Reading a nanobody interface on a PepSY domain-containing protein

An arginine projects from a helix at this binding site, offering both a positive charge and a long flank to pack against. Nearby lie a helix bearing leucines and more arginines, and a strand that mixes hydrophobic and acidic residues. The target is a PepSY domain-containing protein from Methylocystaceae, and the binder is a nanobody. Every structure and outcome here reflects a model's prediction, not a laboratory measurement.

Target sequence: MARRADPSGGVDCLNGREARRAIAEKRAVTLAQALRTARDAWPGEVIDYRLCTYDGRVAYELTLLADDGRVGRVRVSASDGALLGVR

Starting nanobody: EVQLVESGGGLVQPGGSLRLSCTTSTSLSNILLMGWYRQAPGKQRELVASILGDRKKDYADSMKGRFTISRDNARNTVFLEMNNLTTEDTAVYYCNAETLDRRGNPGDYWGQGTQVTVSS

Modelled complex:
Amino acid sequence: MARRADPSGGVDCLNGREARRAIAEKRAVTLAQALRTARDAWPGEVIDYRLCTYDGRVAYELTLLADDGRVGRVRVSASDGALLGVR
Amino acid sequence: EVQLVESGGGLVQPGGSLRLSCTTSTSLSNILLMGWYRQAPGKQRELVASILGDRKKDYADSMKGRFTISRDNARNTVFLEMNNLTTEDTAVYYCNAETLDRRGNPGDYWGQGTQVTVSS
Repeated sequence: MARRADPSGGVDCLNGREARRAIAEKRAVTLAQALRTARDAWPGEVIDYRLCTYDGRVAYELTLLADDGRVGRVRVSASDGALLGVR
Repeated sequence: EVQLVESGGGLVQPGGSLRLSCTTSTSLSNILLMGWYRQAPGKQRELVASILGDRKKDYADSMKGRFTISRDNARNTVFLEMNNLTTEDTAVYYCNAETLDRRGNPGDYWGQGTQVTVSS
């Protein structure tokens, strides 16, 4: 059972075990698939990822580090790999 | 195509230590995520530890504090250091690699596993 990581409600993030199980059971696209989408929108090296639930839907939260040191945060749908946002 | 070869398994007494190695056929800089998994008899394969690139490490809760994942880029090798082993750690341990090449093609590769047996 995933432990809530954010007490503000509406967002629950899977721990690493749960994230890898979701991918293995094909309930989520792989990290590589999500990163392909993210790098097209925000070029950089991935330095962190999480799978989190937003209103019952699972998305990747990817953190990317650009060559110049800027950090980007990219959200990608876990169900189909679609870009959901960049901040 | 990436090949993964695990080594370092064997028989060890409770309380003992082992270091598992996973040698890859490609530079570790080409690998997005490396992971160690294990499968005990009658159980499903489960994550033990993973490392994203060479910095972010994740561990299953039951392994935290006892197991350490690390990598050696010069040897194209990822390690799993296992300490304070118990009989519950007896399993086949598998190495896994996830890749994303320059063309955007993802890959997912597994080794054939190495046996760890903890027995008095």

Numbering runs sequentially along each chain and follows no antibody scheme. The arginine is target R20, initially met by binder Y37 and L47 in the framework and E98 in CDR3. Of the binder's three variable loops, CDR1 and CDR3 face the target helix spanning L31 to R39, while CDR2 lies against the target strand around I47. Each trial makes one or more replacements in the best design so far, called the incumbent, and is judged against it.

Trial 1. E98->M in CDR3 makes predicted binding far weaker. The glutamate forms a salt bridge with target R20 and hydrogen bonds to the backbone of target L31 and A32. Methionine has similar reach but no carboxylate to do either job, which may be why the model can no longer place the binder with confidence. The glutamate stays.

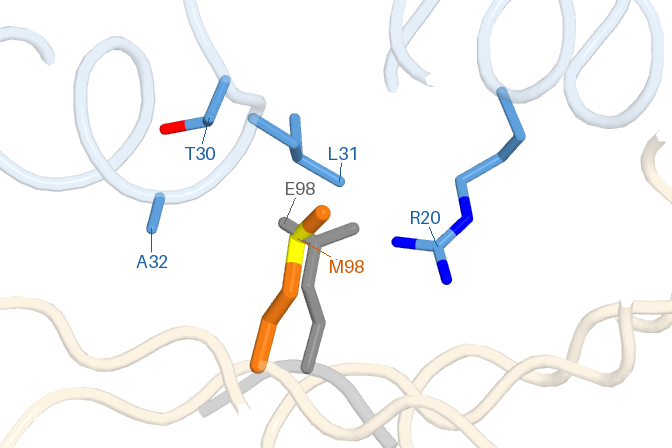
E98->M beside target R20, T30, L31 and A32, with the old side chain gray, the new one orange and target residues blue. Dashes in these pictures mark polar contacts in a single prediction; the text goes by what most predictions agree on, which may be fewer bonds.

Trial 2. With L52->R in CDR2, the design is far less likely to bind, by the model. Leucine rests against target V46, I47 and D48, whereas the variant has no reliable pose. Arginine might seem a natural partner for that aspartate, but the position probably needs a compact nonpolar group against the strand. Leucine is retained.

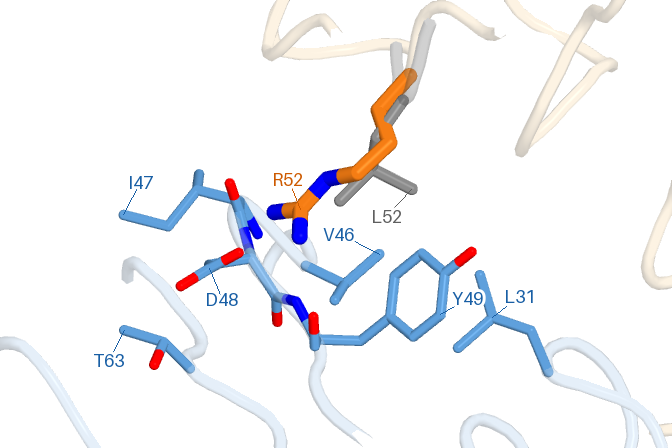
L52->R laid onto the earlier design's pose, near target V46, I47, D48 and Y49.

Trial 3. P106->D in CDR3 leaves predicted binding about the same. Proline touches target A32 and Q33; aspartate keeps the first contact and forms a salt bridge with target R36. Elsewhere, binder E98 and D101 gain contacts with target T30 and R39, respectively, while binder E46 loses its salt bridge to target R17. Gains and losses appear to cancel, and the incumbent stands.

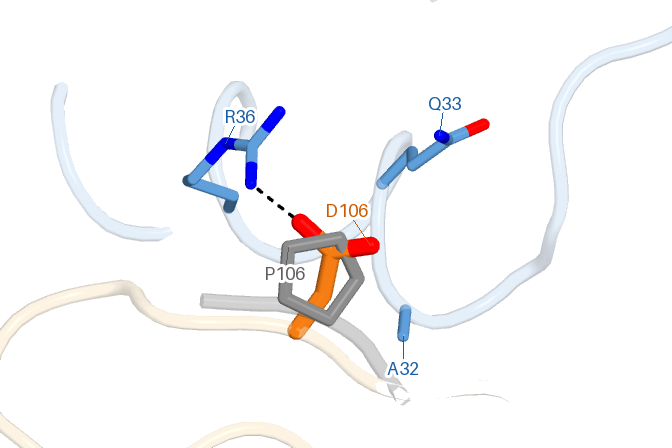
P106->D with target A32, Q33 and R36.

Trial 4. T99->A, G104->S and P106->L, all in CDR3, together underperform badly in silico. In the incumbent, threonine only grazes target A32, the glycine backbone hydrogen bonds to target R36, and proline sits on target A32 and Q33. The variant cannot be placed confidently and is dropped. An altered loop shape is plausible, but no single replacement can be blamed.

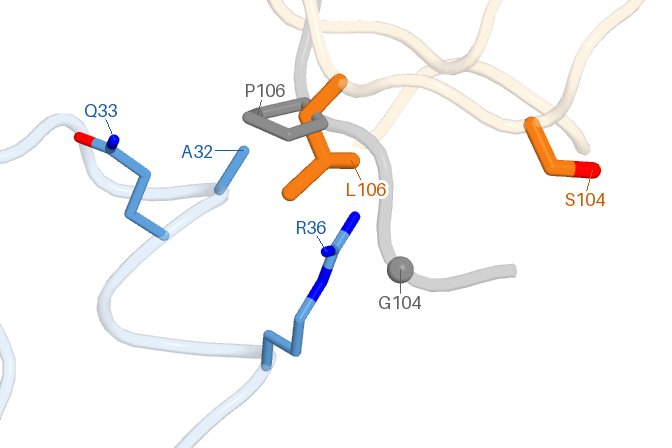
P106->L and G104->S with target A32, Q33 and R36.

Trial 5. L32->I in CDR1 makes predicted binding far stronger. Leucine contacts target L31, A32 and L35, and isoleucine contacts just the leucines, so the contacts alone do not explain the gain. Isoleucine branches closer to the backbone and may fit this hydrophobic patch better or steady the loop. The variant becomes the incumbent.

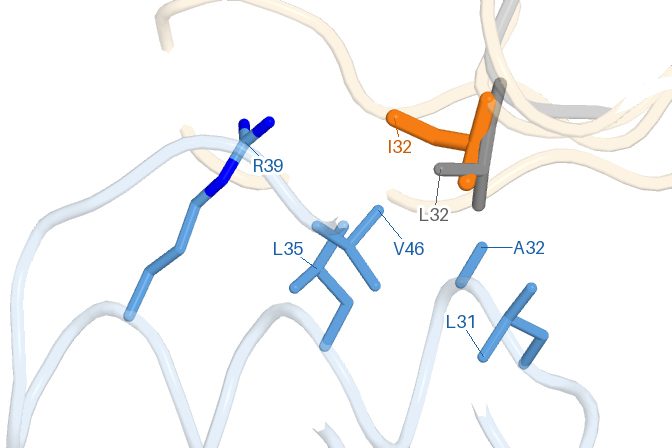
L32->I with target L31, A32, L35, R39 and V46.

Trial 6. L33->P, next door in CDR1, leaves the design much less likely to bind, by the model. In the incumbent, this leucine lies against target R20 and L31; proline reaches only L31. Binder Y37, L52 and L100 also lose packing against target R20, I47 and R39, respectively. Such scattered losses suggest that proline's constrained backbone shifts how the whole binder sits. It is not kept.

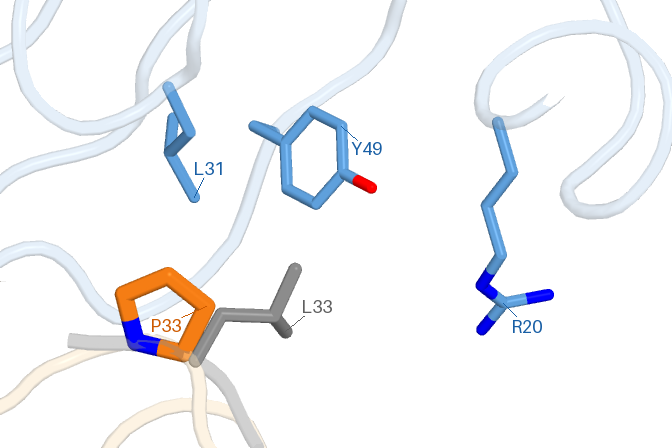
L33->P with target R20, L31 and Y49.

Trial 7. After L100->D in CDR3, predicted binding is much weaker. Leucine lies across target L35, R36 and R39. Aspartate trades that packing for a salt bridge to R39, while binder I32 picks up target A32. Arginines have nonpolar stems as well as charged tips, and covering this surface seems to be worth more than pairing with one charge. Leucine stays.

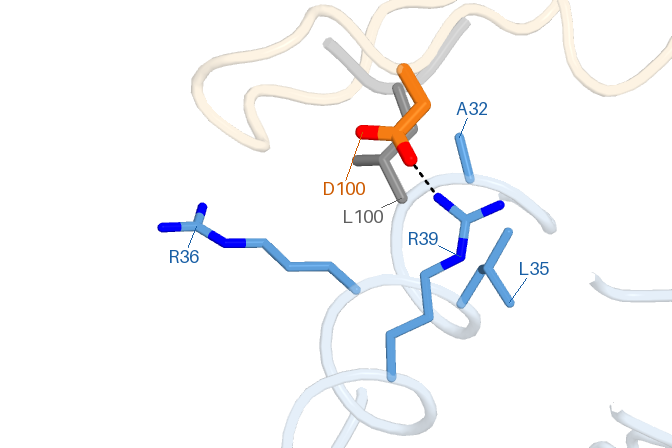
L100->D with target A32, L35, R36 and R39.

Trial 8. G104->Y in CDR3 underperforms the incumbent by a wide margin in silico. Glycine now only brushes target R36, and tyrosine finds no lasting partner. Despite some new packing elsewhere, binder I32 loses target L31, binder L100 loses target R36, and binder P106 loses target A32. Binder R102 also approaches the like-charged target R36. The loop probably rearranges to accommodate the ring, and glycine is retained.

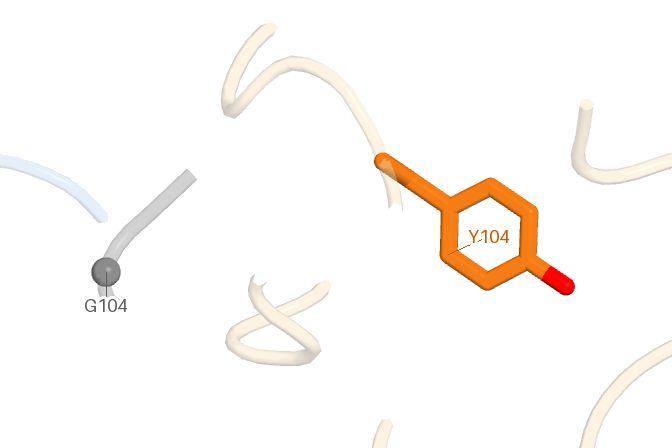
G104->Y with the old binder laid onto the new pose and no target residue near enough to draw.

Trial 9. L33->W in CDR1 makes the design more likely to bind, by the model. Tryptophan meets target R20 and L31, as leucine does, but its broad ring may cover them more fully. Binder I32 gains target A32, although binder Y37 loses its hydrogen bond and packing with target R20, and binder L47 loses target R17. The tryptophan joins I32 in the incumbent.

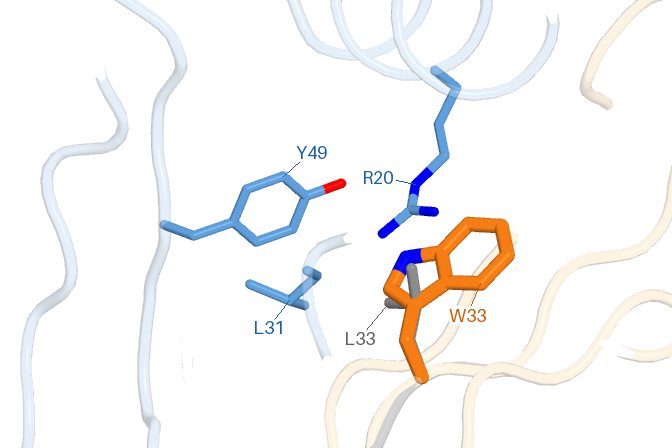
L33->W with target R20, L31 and Y49.

Trial 10. K57->I in CDR2 performs on a par with the incumbent in silico. Neither side chain makes a persistent contact with the target, which probably explains why exchanging a charge for a hydrophobic group matters so little. The replacement is not adopted in this trial.

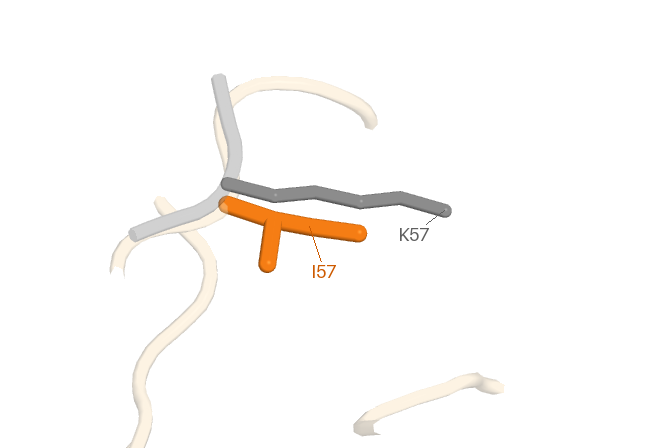
K57->I, with no target residue close enough to draw.

Trial 11. With G53->N in CDR2, predicted binding is essentially unchanged. Glycine has no stable contact, whereas asparagine hydrogen bonds to the backbone of target V46, and binder R55 comes to rest on target I47. A new hydrogen bond may do little more than repay the cost of taking polar groups out of water. The incumbent stands.

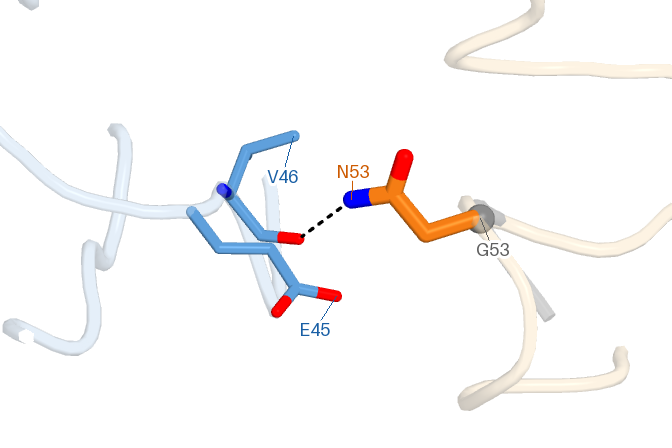
G53->N with target E45 and V46.

Trial 12. G53->N and K57->I in CDR2, combined with D108->Y in CDR3, outperform the incumbent in silico. Binder N53 again bonds to the target V46 backbone, and binder I57 still has no steady partner. Tyrosine packs against target T30, which aspartate hardly reaches, and binder R55 gains a salt bridge to target E45. Since the CDR2 replacements are each neutral alone, tyrosine is a plausible contributor, but it is not tested separately and the effect could be joint. All three are carried forward.

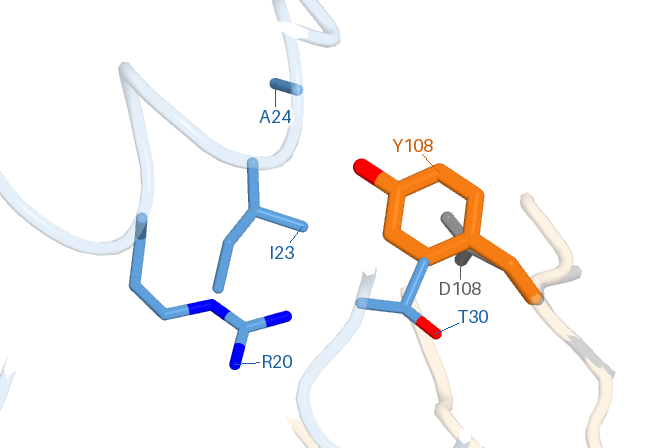
D108->Y with target R20, I23, A24 and T30.

Trial 13. K56->E in CDR2 sharply weakens predicted binding. Lysine forms a salt bridge with target D48, and with the charge reversed the model finds no dependable arrangement of the complex. Repulsion between the carboxylates is the likely reason. Lysine stays.

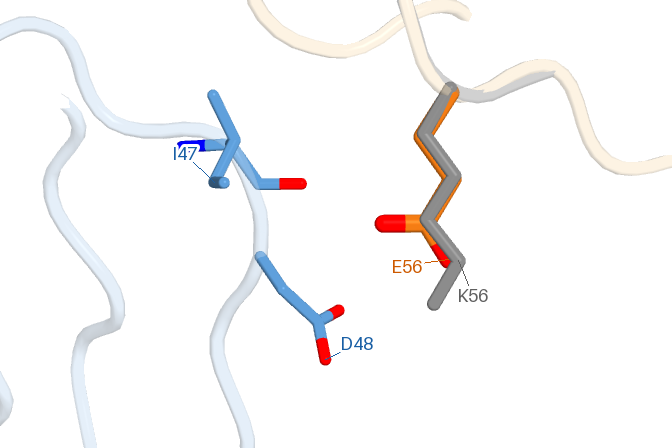
K56->E laid onto the earlier design's pose, near target I47 and D48.

Trial 14. W33->L, K56->L and Y108->N, one in each CDR, make the design less likely to bind, by the model. Binder L33 touches target R20 and L31, and binder N108 still meets target T30, but binder L56 can only lean on target D48 without pairing charges. Binder R55 loses its salt bridge to target E45, and binder L52 loses target Y49. Framework contacts gained with target R20 and R21 apparently do not compensate. The cost cannot be divided among the replacements, and none is kept.

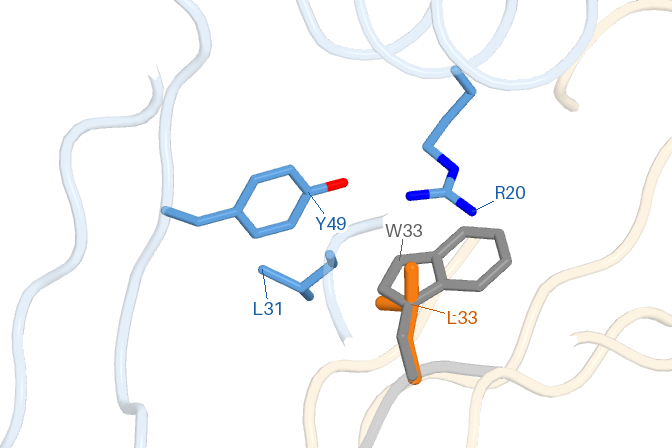
W33->L with target R20, L31 and Y49.

Trial 15. I32->G in CDR1 underperforms severely in silico. Isoleucine covers target L31, A32 and L35, while the glycine variant yields no trustworthy pose. Removing the side chain presumably leaves that hydrophobic patch uncovered and may loosen the loop. Isoleucine remains.

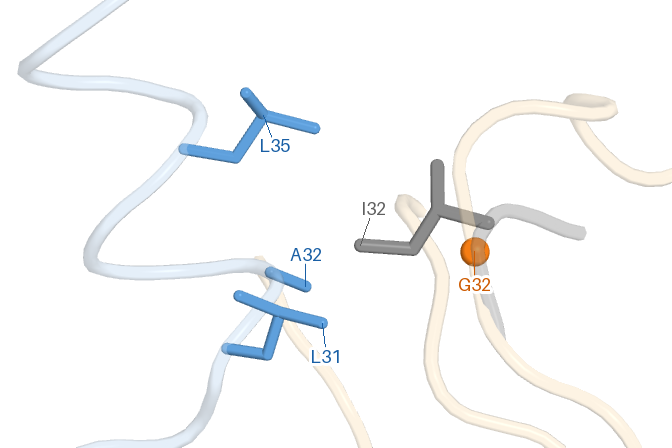
I32->G laid onto the earlier design's pose, near target L31, A32 and L35.

Trial 16. E98->L in CDR3 gives far weaker predicted binding. In this incumbent, glutamate pairs with target R20, packs against target T30 and L31, and hydrogen bonds to T30 and the backbone of target L31 and A32. Backbone amides at the start of a helix typically welcome a negative charge. Leucine offers them nothing, which probably explains why the binder's placement becomes uncertain. The incumbent holds.

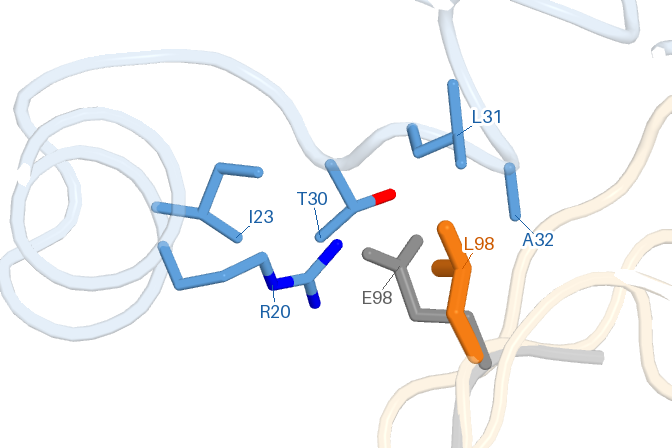
E98->L laid onto the earlier design's pose, near target R20, T30, L31 and A32.

Trial 17. T99->I in CDR3 leaves the design about as likely to bind, by the model. Both threonine and isoleucine merely skim target A32. They also share a branch near the backbone, so the loop may be little disturbed. Threonine is retained.

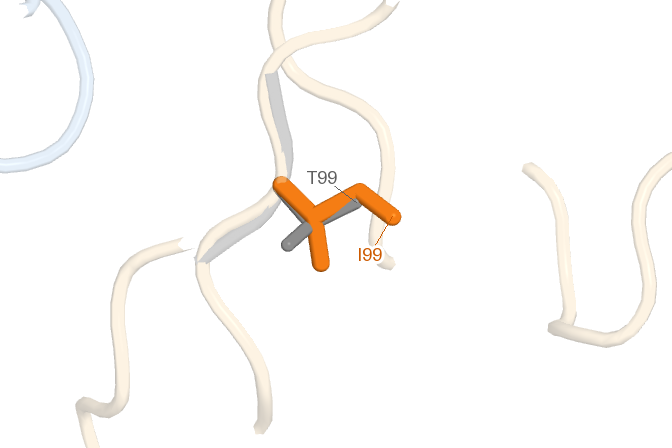
T99->I, with no target residue near enough to show.

Trial 18. With E98->I in CDR3, the design greatly underperforms in silico. No convincing pose replaces the one in which glutamate links target R20, T30 and the backbone of L31 and A32. Methionine, leucine and isoleucine differ in shape yet fare alike, pointing to the missing carboxylate as the common cause. Glutamate stays.

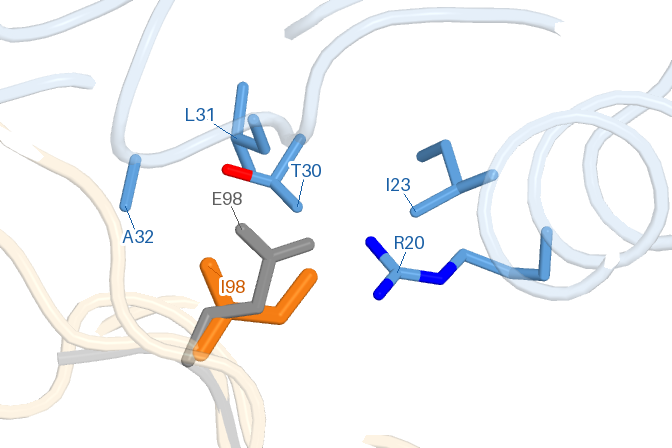
E98->I laid onto the earlier design's pose, near target R20, T30, L31 and A32.

Trial 19. I32->V in CDR1, R55->G in CDR2 and P106->L in CDR3 together make predicted binding much weaker. In the incumbent, isoleucine covers target L31, A32 and L35; arginine pairs with target E45 and lies along I47; and proline meets target A32, Q33 and R36. The variant has no reliable placement and is discarded. Lost packing, lost charge or a reshaped loop could each contribute, and this trial cannot separate them.

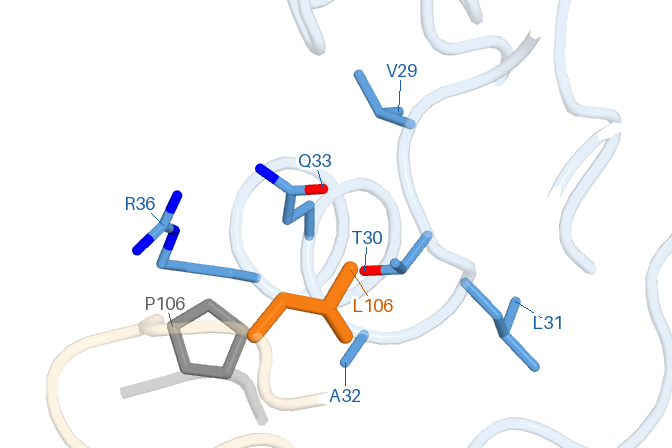
P106->L laid onto the earlier design's pose, near target residues including A32, Q33 and R36.

The best design overall is the one from trial 12, carrying L32->I, L33->W, G53->N, K57->I and D108->Y. Its predicted binding is far stronger than that of the starting nanobody, and its interface is modelled with confidence.

Final nanobody: EVQLVESGGGLVQPGGSLRLSCTTSTSLSNIIWMGWYRQAPGKQRELVASILNDRKIDYADSMKGRFTISRDNARNTVFLEMNNLTTEDTAVYYCNAETLDRRGNPGYYWGQGTQVTVSS

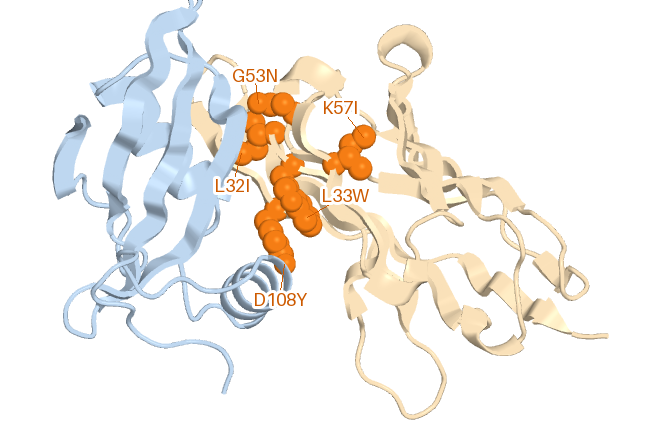
The whole final complex, with the target pale blue, the binder pale orange and side chains that differ from the start as orange spheres.

The predictions favor a binder with a charged anchor surrounded by well-fitted hydrophobic packing. The anchor is glutamate at binder position 98, which engages target R20, T30 and the backbone at the start of the adjoining helix. Around it, they favor isoleucine at binder position 32 against target L31 and L35, tryptophan at 33 against target R20, and leucine at 100 across target L35, R36 and R39.

Along the target strand, the preferred binder has leucine at 52 for packing and lysine at 56 opposite target D48. Binder R55 pairing with target E45, binder N53 bonding to the target backbone and binder Y108 resting on target T30 all belong to the best design, though none is shown to help alone. Binder positions 57 and 99 make little contact and tolerate isoleucine.

The predictions argue against nonpolar side chains at binder position 98, glycine at 32, proline at 33, arginine at 52, glutamate at 56, aspartate at 100 and a bulky ring at 104. Position 106 accepts proline or aspartate, while leucine there appears only in combinations that fare poorly. Although this site is rich in charges, the model favors keeping the salt bridges to target R20 and D48 and preserving the hydrophobic packing at binder positions 52 and 100, even where an opposite charge lies within reach.